Varying a minibinder against a COMM domain-containing protein

The target, a COMM domain-containing protein from Planctomycetia: MAARKLILGKPPFRLLADHLAQDDDFLHDVKPIIDLDEELYSQLAARLAQSDSFLSHANLAAIAERYVGSDSSRIATIICRIGEIVHGADMNATDAMNALAKSIETKTESLAVSDRHKLVERLRRLVIEPIGIAKHYKARELVDATGAELDSFRIICDIRPIFDRQRERIDGALPLTILRFEYSTPDGESDVVEFRVTEQQIGQLEEKISDAKLKLRVIKELMSRQDIPIPETTSTMTMGE

The starting design, a 79-residue minibinder: DEELIEEIRRLVLRLARRAARRKRRDYGPDFPDEVTFYFYARLDDPDADEIFVRPFDVPGGRATAELDGGEVLIQIKVR

Folding the sequences together gives this model.
Amino acid sequence: MAARKLILGKPPFRLLADHLAQDDDFLHDVKPIIDLDEELYSQLAARLAQSDSFLSHANLAAIAERYVGSDSSRIATIICRIGEIVHGADMNATDAMNALAKSIETKTESLAVSDRHKLVERLRRLVIEPIGIAKHYKARELVDATGAELDSFRIICDIRPIFDRQRERIDGALPLTILRFEYSTPDGESDVVEFRVTEQQIGQLEEKISDAKLKLRVIKELMSRQDIPIPETTSTMTMGE
Amino acid sequence: DEELIEEIRRLVLRLARRAARRKRRDYGPDFPDEVTFYFYARLDDPDADEIFVRPFDVPGGRATAELDGGEVLIQIKVR
């Protein structure tokens, strides 16, 4: 009997939307959007709609601070989480929001009808209408699609002696090196790959790394001179592991 | 089928924990302490019969599943 292959992935968005609309944790998490003061909400939504820049979490929090003060990081987090769900759907973001809206309107029995309408309208204006949010998630999608993420690596160095026939003297030694990479796929699966490399190949790798650093510096300088922004797409902060 | 259910449990938990860790690194302390992820599972087997996946508890989280014609929506909450 052939082994069954398990396929795991994101659910079809319409199914997800129906479950989110009935998920008490999701509804609790988005409640601050419902509770925003109407005038402050309207001002925030208008300000986001005016922005042409990539709107990362940090950018959103900075903008939101002017309108909602100490809640700014909390509100930005909600916008980003909903943005990931909607802009990452298996349909365009407008259709995804319409599906989520339909599910909330028809199935969120824990909210009054007026609160369902308010939530849906506010999510559209905060998450869909600002082009900077869509631009941010497109940039992140491009990074995420570029292959596996390197989680850590190790270089194992060994020196193996070469003895004469009588094993009385060391005629020479071989430096042997293993490059061990641990990585994650976009689906979150982890694996390890190891390469035995020679000292000459280590030297070649060092030269390629040095060359890459120079190229990146030149590219960043060019982008700066052309006023082409380099968006913040991921946290880079797994340092020293 | 118990072997398949156990494979689903291990894979889903691994994916959810890595995703939660990555999200917490990206968003910092404002990201929720408990996070719910949704997964969809099916067999890539044209002769496959109906699959039953029951709600199950996992270390560090809880998963529930809804059977829908041999496809399963898995909801998992992790810390």

The site takes in the target's N-terminal stretch from R4 to P12, helical surfaces around L16, H57, T77 and R140, and strand residues such as E149 and D151. All complexes here are computer models, so every binding outcome is a prediction and not a measurement. Each mutant is made from the running best and compared with it, and replacements always refer to the binder.

The first mutant combines D30L, in a loop, with A41V, in the first strand. The starting design has no reliable placement on the target, so neither old residue has known partners. The variant shows poorer predicted binding. Its placement is just as uncertain, leaving no contacts to explain the result.

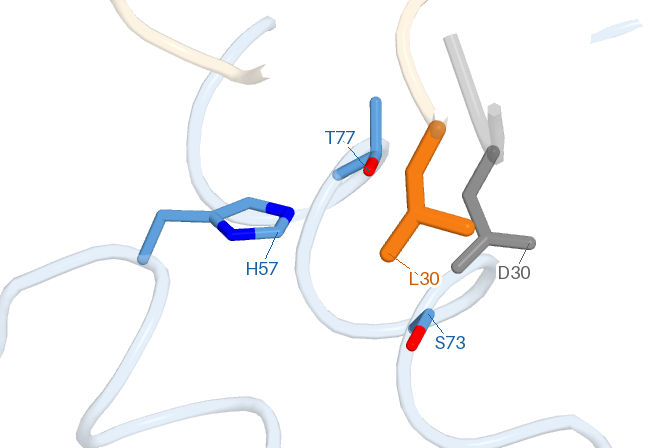
D30L near target H57, S73 and T77, with the old side chain gray, the new one orange and target residues blue. The close-ups each come from a single predicted structure, whose polar contacts are dashed; the description keeps to bonds found in a majority of the models.

R42P changes a first-strand arginine whose partners are likewise unknown. Think of R42P as a predicted downgrade to binding. The model still settles on no clear arrangement. Proline lacks a backbone NH and generally suits strands badly, which may contribute.

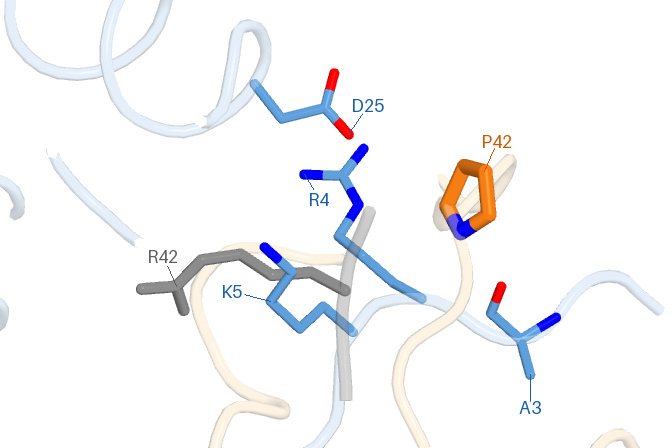
R42P near target A3, R4, K5 and D25, with the old binder laid onto the new pose.

P32H replaces a loop proline, again with no dependable contacts to start from. Modelled in complex with the target, this variant is seemingly a far stronger binder, and it becomes the running best. The binder now has a defined position, yet H32 itself makes no lasting contact with the target. Any benefit is presumably indirect, perhaps through the shape of the loop.

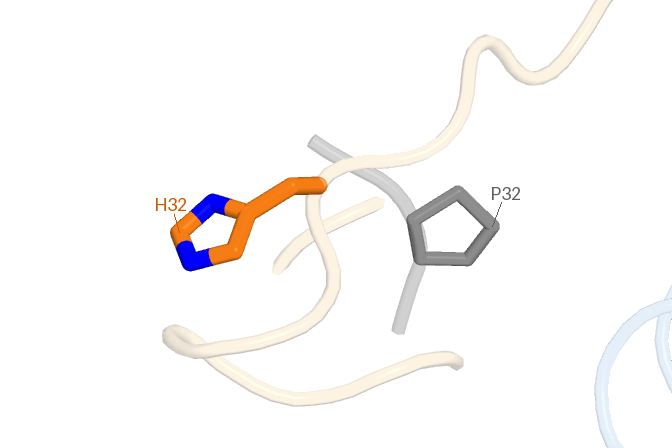
P32H, with the old binder laid onto the new pose and no target residue close enough to draw.

The next mutant pairs Y40R with D45E. Y40, in the first strand, forms a backbone hydrogen bond with target G9 and lies against G9, K10, P11, P12 and L15, while loop residue D45 rests on target R4. The variant shows weaker predicted binding. R40 keeps the backbone bond, hydrogen-bonds to the backbone of target P11 and touches P11 and L16, and E45 forms a salt bridge with R4. Losing an aromatic ring from this proline-rich surface may outweigh the polar gains, though the replacements are not tested separately.

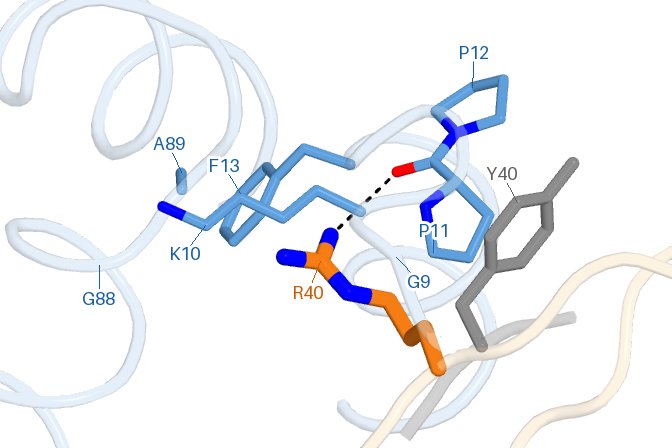
Y40R beside target G9, K10, P11 and P12.

L11A and Y27K both alter the first helix, where L11 sits against target L6 and L8, and Y27 against target H57, T77 and C80. Think of this pair as a large predicted downgrade. A11 only grazes L6, and K27 retains just H57. Both replacements give up bulky packing surface, and either could be responsible.

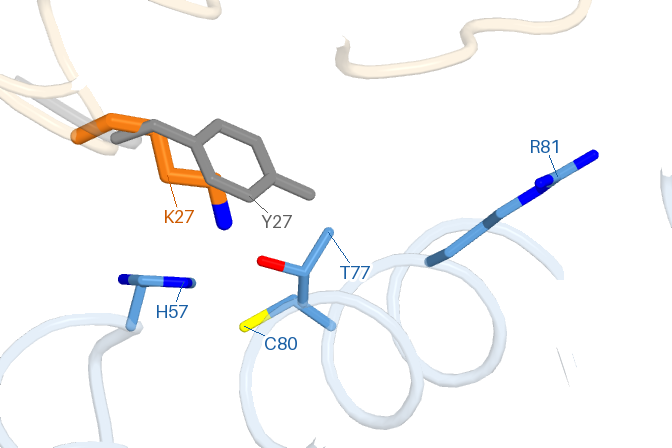
Y27K with target H57, T77, C80 and R81.

L11A now comes with V35P, so the leucine that covers target L6 and L8 changes alongside a strand valine that brushes target T77. In the model, this variant is seemingly a far weaker binder. A11 again hardly reaches L6, P35 has no persistent partner, and binder D45 leaves target R4. Two large losses sharing L11A suggest that the target's leucines need a sizeable hydrophobic neighbor, although proline in a strand could do its own damage.

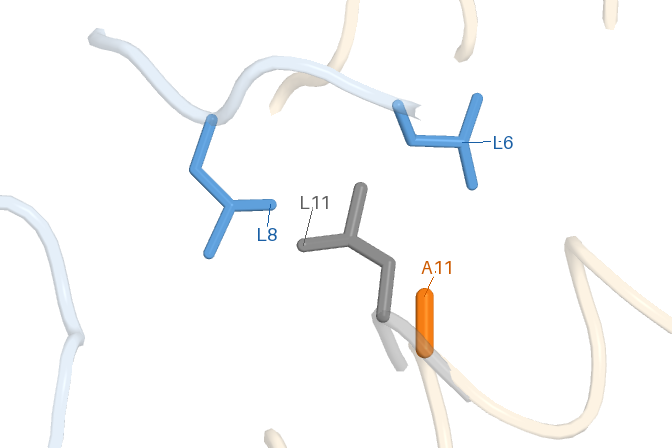
L11A beside target L6 and L8.

F31W is combined with Q75H. Loop residue F31 leans on target H57 and T77, and Q75, in the fifth strand, lightly touches target H19 and D23. The variant shows poorer computed binding. W31 touches H57 and S73 but no longer T77, H75 skims D23 and D25, and binder F37 loses target E84. The larger ring may fit awkwardly, but its effect cannot be separated from that of Q75H.

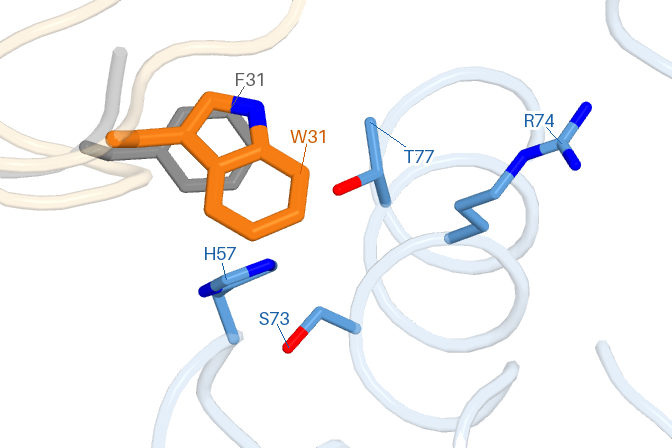
F31W among target H57, S73, R74 and T77.

In P29A with L73H, the loop proline has no regular target partner, whereas L73, in the fifth strand, contacts target L16 and H19. Think of the combination as a predicted step down in binding. A29 also stays clear of the target, and H73 keeps H19 but loses L16. A polar ring is plausibly a poor substitute beside that leucine, though removing the proline could also loosen the loop.

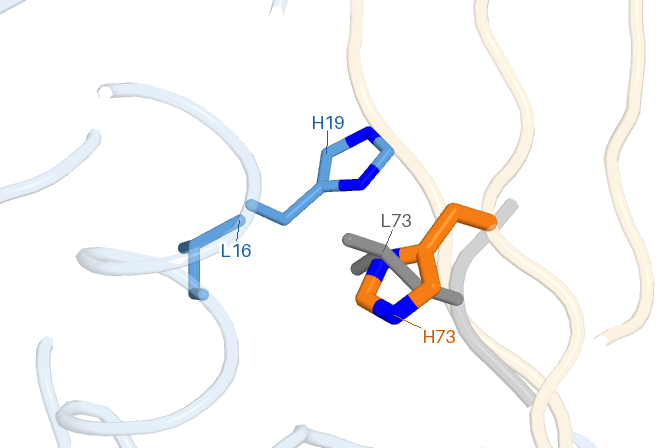
L73H next to target L16 and H19.

R14H and R25E remove two arginines from the first helix. R14 just reaches target G188 and E189. R25 forms a salt bridge with target D144 and lies against T236 and the like-charged R140. The modelled variant is seemingly no different as a binder, and the running best stays. H14 hydrogen-bonds to the backbone of G188, E25 pairs with R140, and binder R22 takes over D144. With both charges on offer, this patch can apparently exchange one salt bridge for another.

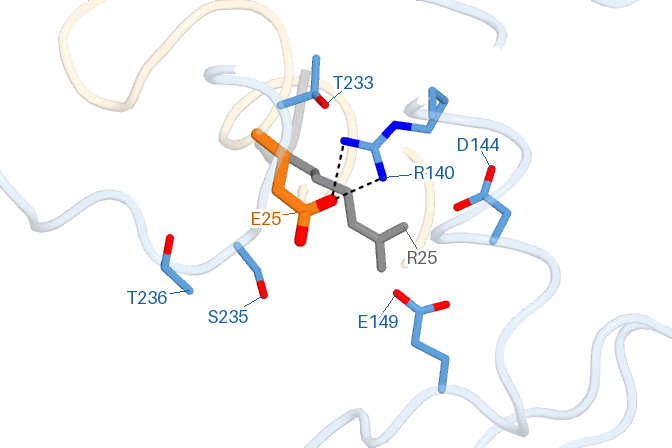
R25E near target R140, D144, E149 and T236.

P29V and A41F change the loop proline that stands off the target and a strand alanine that contacts target L6 and L8. The variant shows reduced predicted binding. V29 grazes target G240, F41 adds target I7 to its neighbors, and binder D45 loses target R4. More contact does not guarantee a better fit: the ring may crowd the paired strands, or the loop may miss its proline.

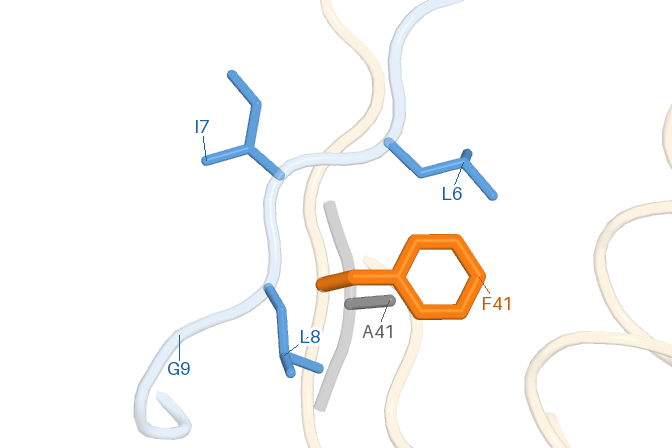
A41F against target L6, I7, L8 and G9.

F31H and D33E lie in the same loop, with F31 resting on target H57 and T77 and D33 only just meeting target S73. Think of this pair as a predicted upgrade, and it becomes the running best. H31 hydrogen-bonds to T77, while E33 hydrogen-bonds to S73, T77 and the backbone of target R74. Elsewhere, binder V35 gains target R81 and binder Q75 bonds to target H19, though binder R22 loses its salt bridge with target E84. The target's hydroxyl groups probably favor polar partners, and glutamate reaches farther than aspartate, but the credit belongs to the pair.

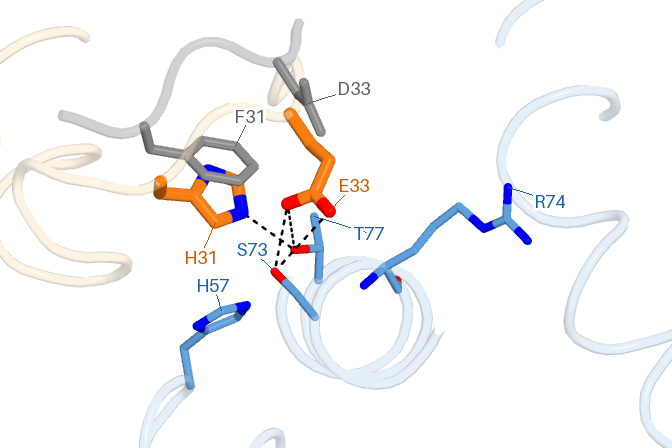
F31H and D33E with target H57, S73, R74 and T77.

R25V stands alone, replacing the helix arginine that lies against target R140 and pairs with target D144. This variant is seemingly a weaker binder in the model. V25 touches only target T233, although binder R22 picks up D144 and R140. Since the earlier mutant containing glutamate held level, position 25 appears to prefer a side chain that can form a salt bridge, whichever its sign.

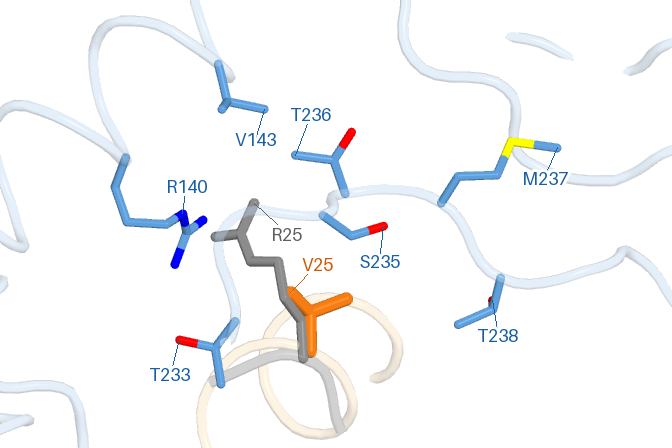
R25V near target R140, V143, T233 and T236.

Y38V shortens a first-strand tyrosine that nestles against target L16, L20 and I85 and hydrogen-bonds to target R81. The variant shows poorer predicted binding. V38 keeps only L16, and binder T36 replaces V35 against R81. Valine suits a strand well, but it probably lacks the reach to cover this hydrophobic patch, and it has no hydroxyl for the arginine.

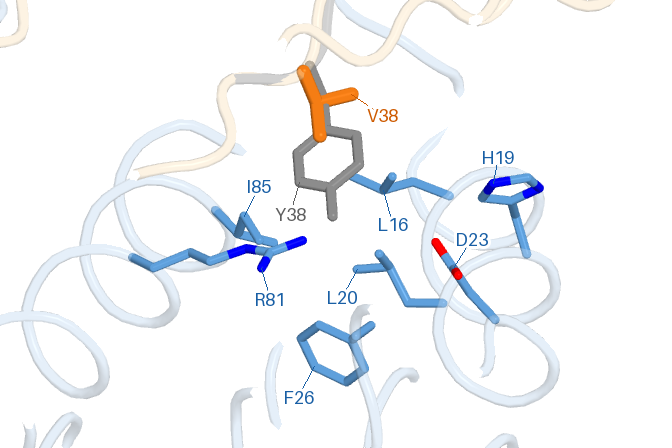
Y38V among target L16, L20, R81 and I85.

H32P restores the original proline in place of a histidine that has no stable target contact. Think of H32P as neutral for predicted binding, so H32 stays. P32 does not engage the target either, and binder D26 loses its packing against target R140. The contacts do not explain why histidine mattered so much earlier. Perhaps the loop no longer depends on it once H31 and E33 are present, a reminder that a replacement's effect can depend on its background.

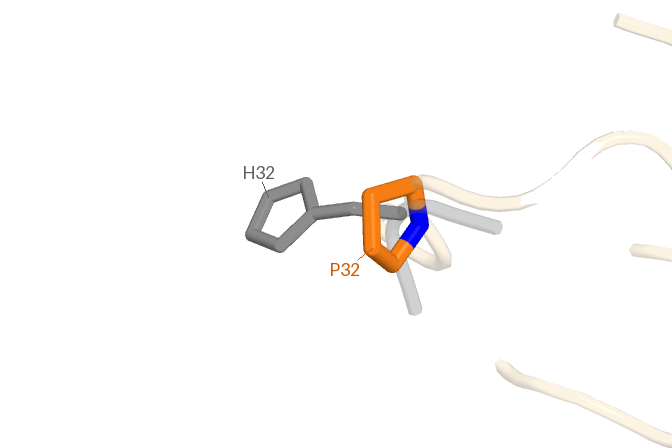
H32P, with no target residue near enough to draw.

E7M and I8M sit early in the first helix, where E7 contacts target L6 and I8 brushes it. The modelled variant seemingly binds about as well as the running best and is not carried forward. M7 spreads over target R4, K5 and L6, while M8 remains marginal. The extra contact may be too exposed to add much.

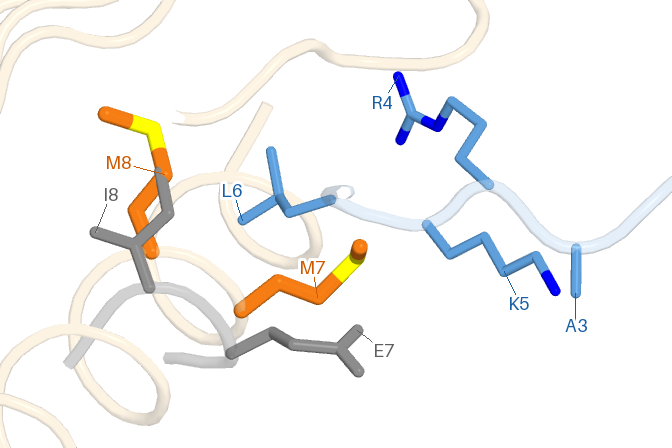
E7M and I8M beside target R4, K5 and L6.

D26E lengthens a helix aspartate that rests against target R140 and forms a salt bridge with it. The variant shows essentially unchanged predicted binding, and D26 stays. E26 keeps the bridge and adds a hydrogen bond to target H136, while binder R14 pairs with target E189. Either acid seems able to satisfy R140.

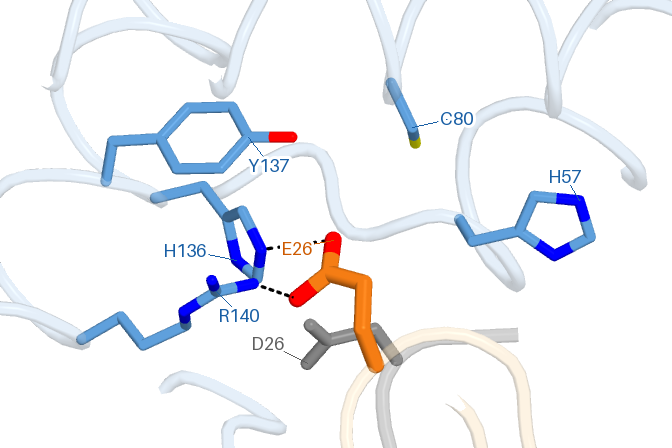
D26E near target H136, Y137 and R140.

Q75K puts a positive charge where the fifth-strand glutamine hydrogen-bonds to target H19. Think of Q75K as a neutral replacement for predicted binding, and it is not kept. K75 forms salt bridges with target D23 and D25 but gives up the H19 bond, and binder E33 loses its bond to target T77. The gains and losses may cancel, especially as exposed salt bridges compete with water.

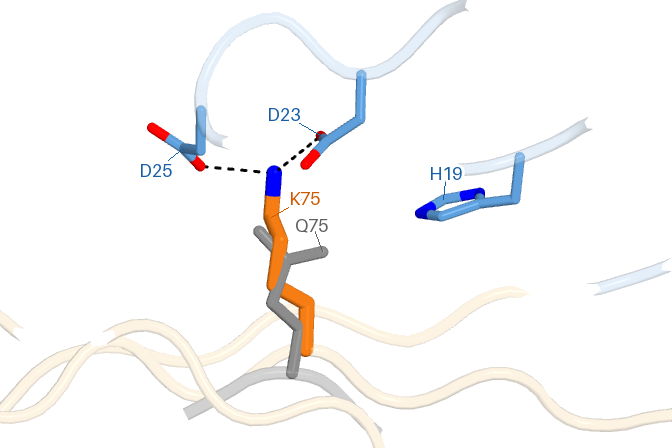
Q75K with target H19, D23 and D25.

The best design overall carries F31H, P32H and D33E. It is predicted to bind far better than the start, with a confidently modelled interface.

Its sequence: DEELIEEIRRLVLRLARRAARRKRRDYGPDHHEEVTFYFYARLDDPDADEIFVRPFDVPGGRATAELDGGEVLIQIKVR

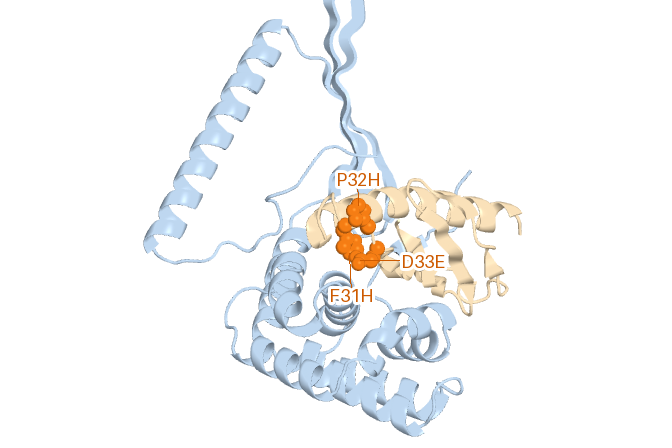
The whole final complex, with the target pale blue, the binder pale orange and side chains that differ from the start as orange spheres.

Against this target, the predictions favor a binder strand that pairs with the N-terminal stretch, with binder Y40, R42 and D44 making backbone hydrogen bonds to target G9, I7 and K5. Around it they favor large hydrophobic or aromatic side chains: Y38 for target L16, L20 and I85, Y40 for the surface around target P11 and P12, L11 for target L6, and Y27 for target H57, T77 and C80. Only Y38 is tested alone, so the case for the others is less direct.

The polar parts of the site favor hydrogen-bonding residues at binder positions 31 and 33 facing target S73 and T77, an acid at 26 for target R140, and a charged residue at 25. Binder R18 and R21 also pair with target E149, and R21 with D151, though neither is varied. Positions 7, 8 and 75 appear tolerant of some change, as does 32 once H31 and E33 are in place. The predictions argue against shrinking the large packing residues or making them polar, placing proline in the first strand, putting valine at 25, and, more tentatively, adding bulk at 31 or 41.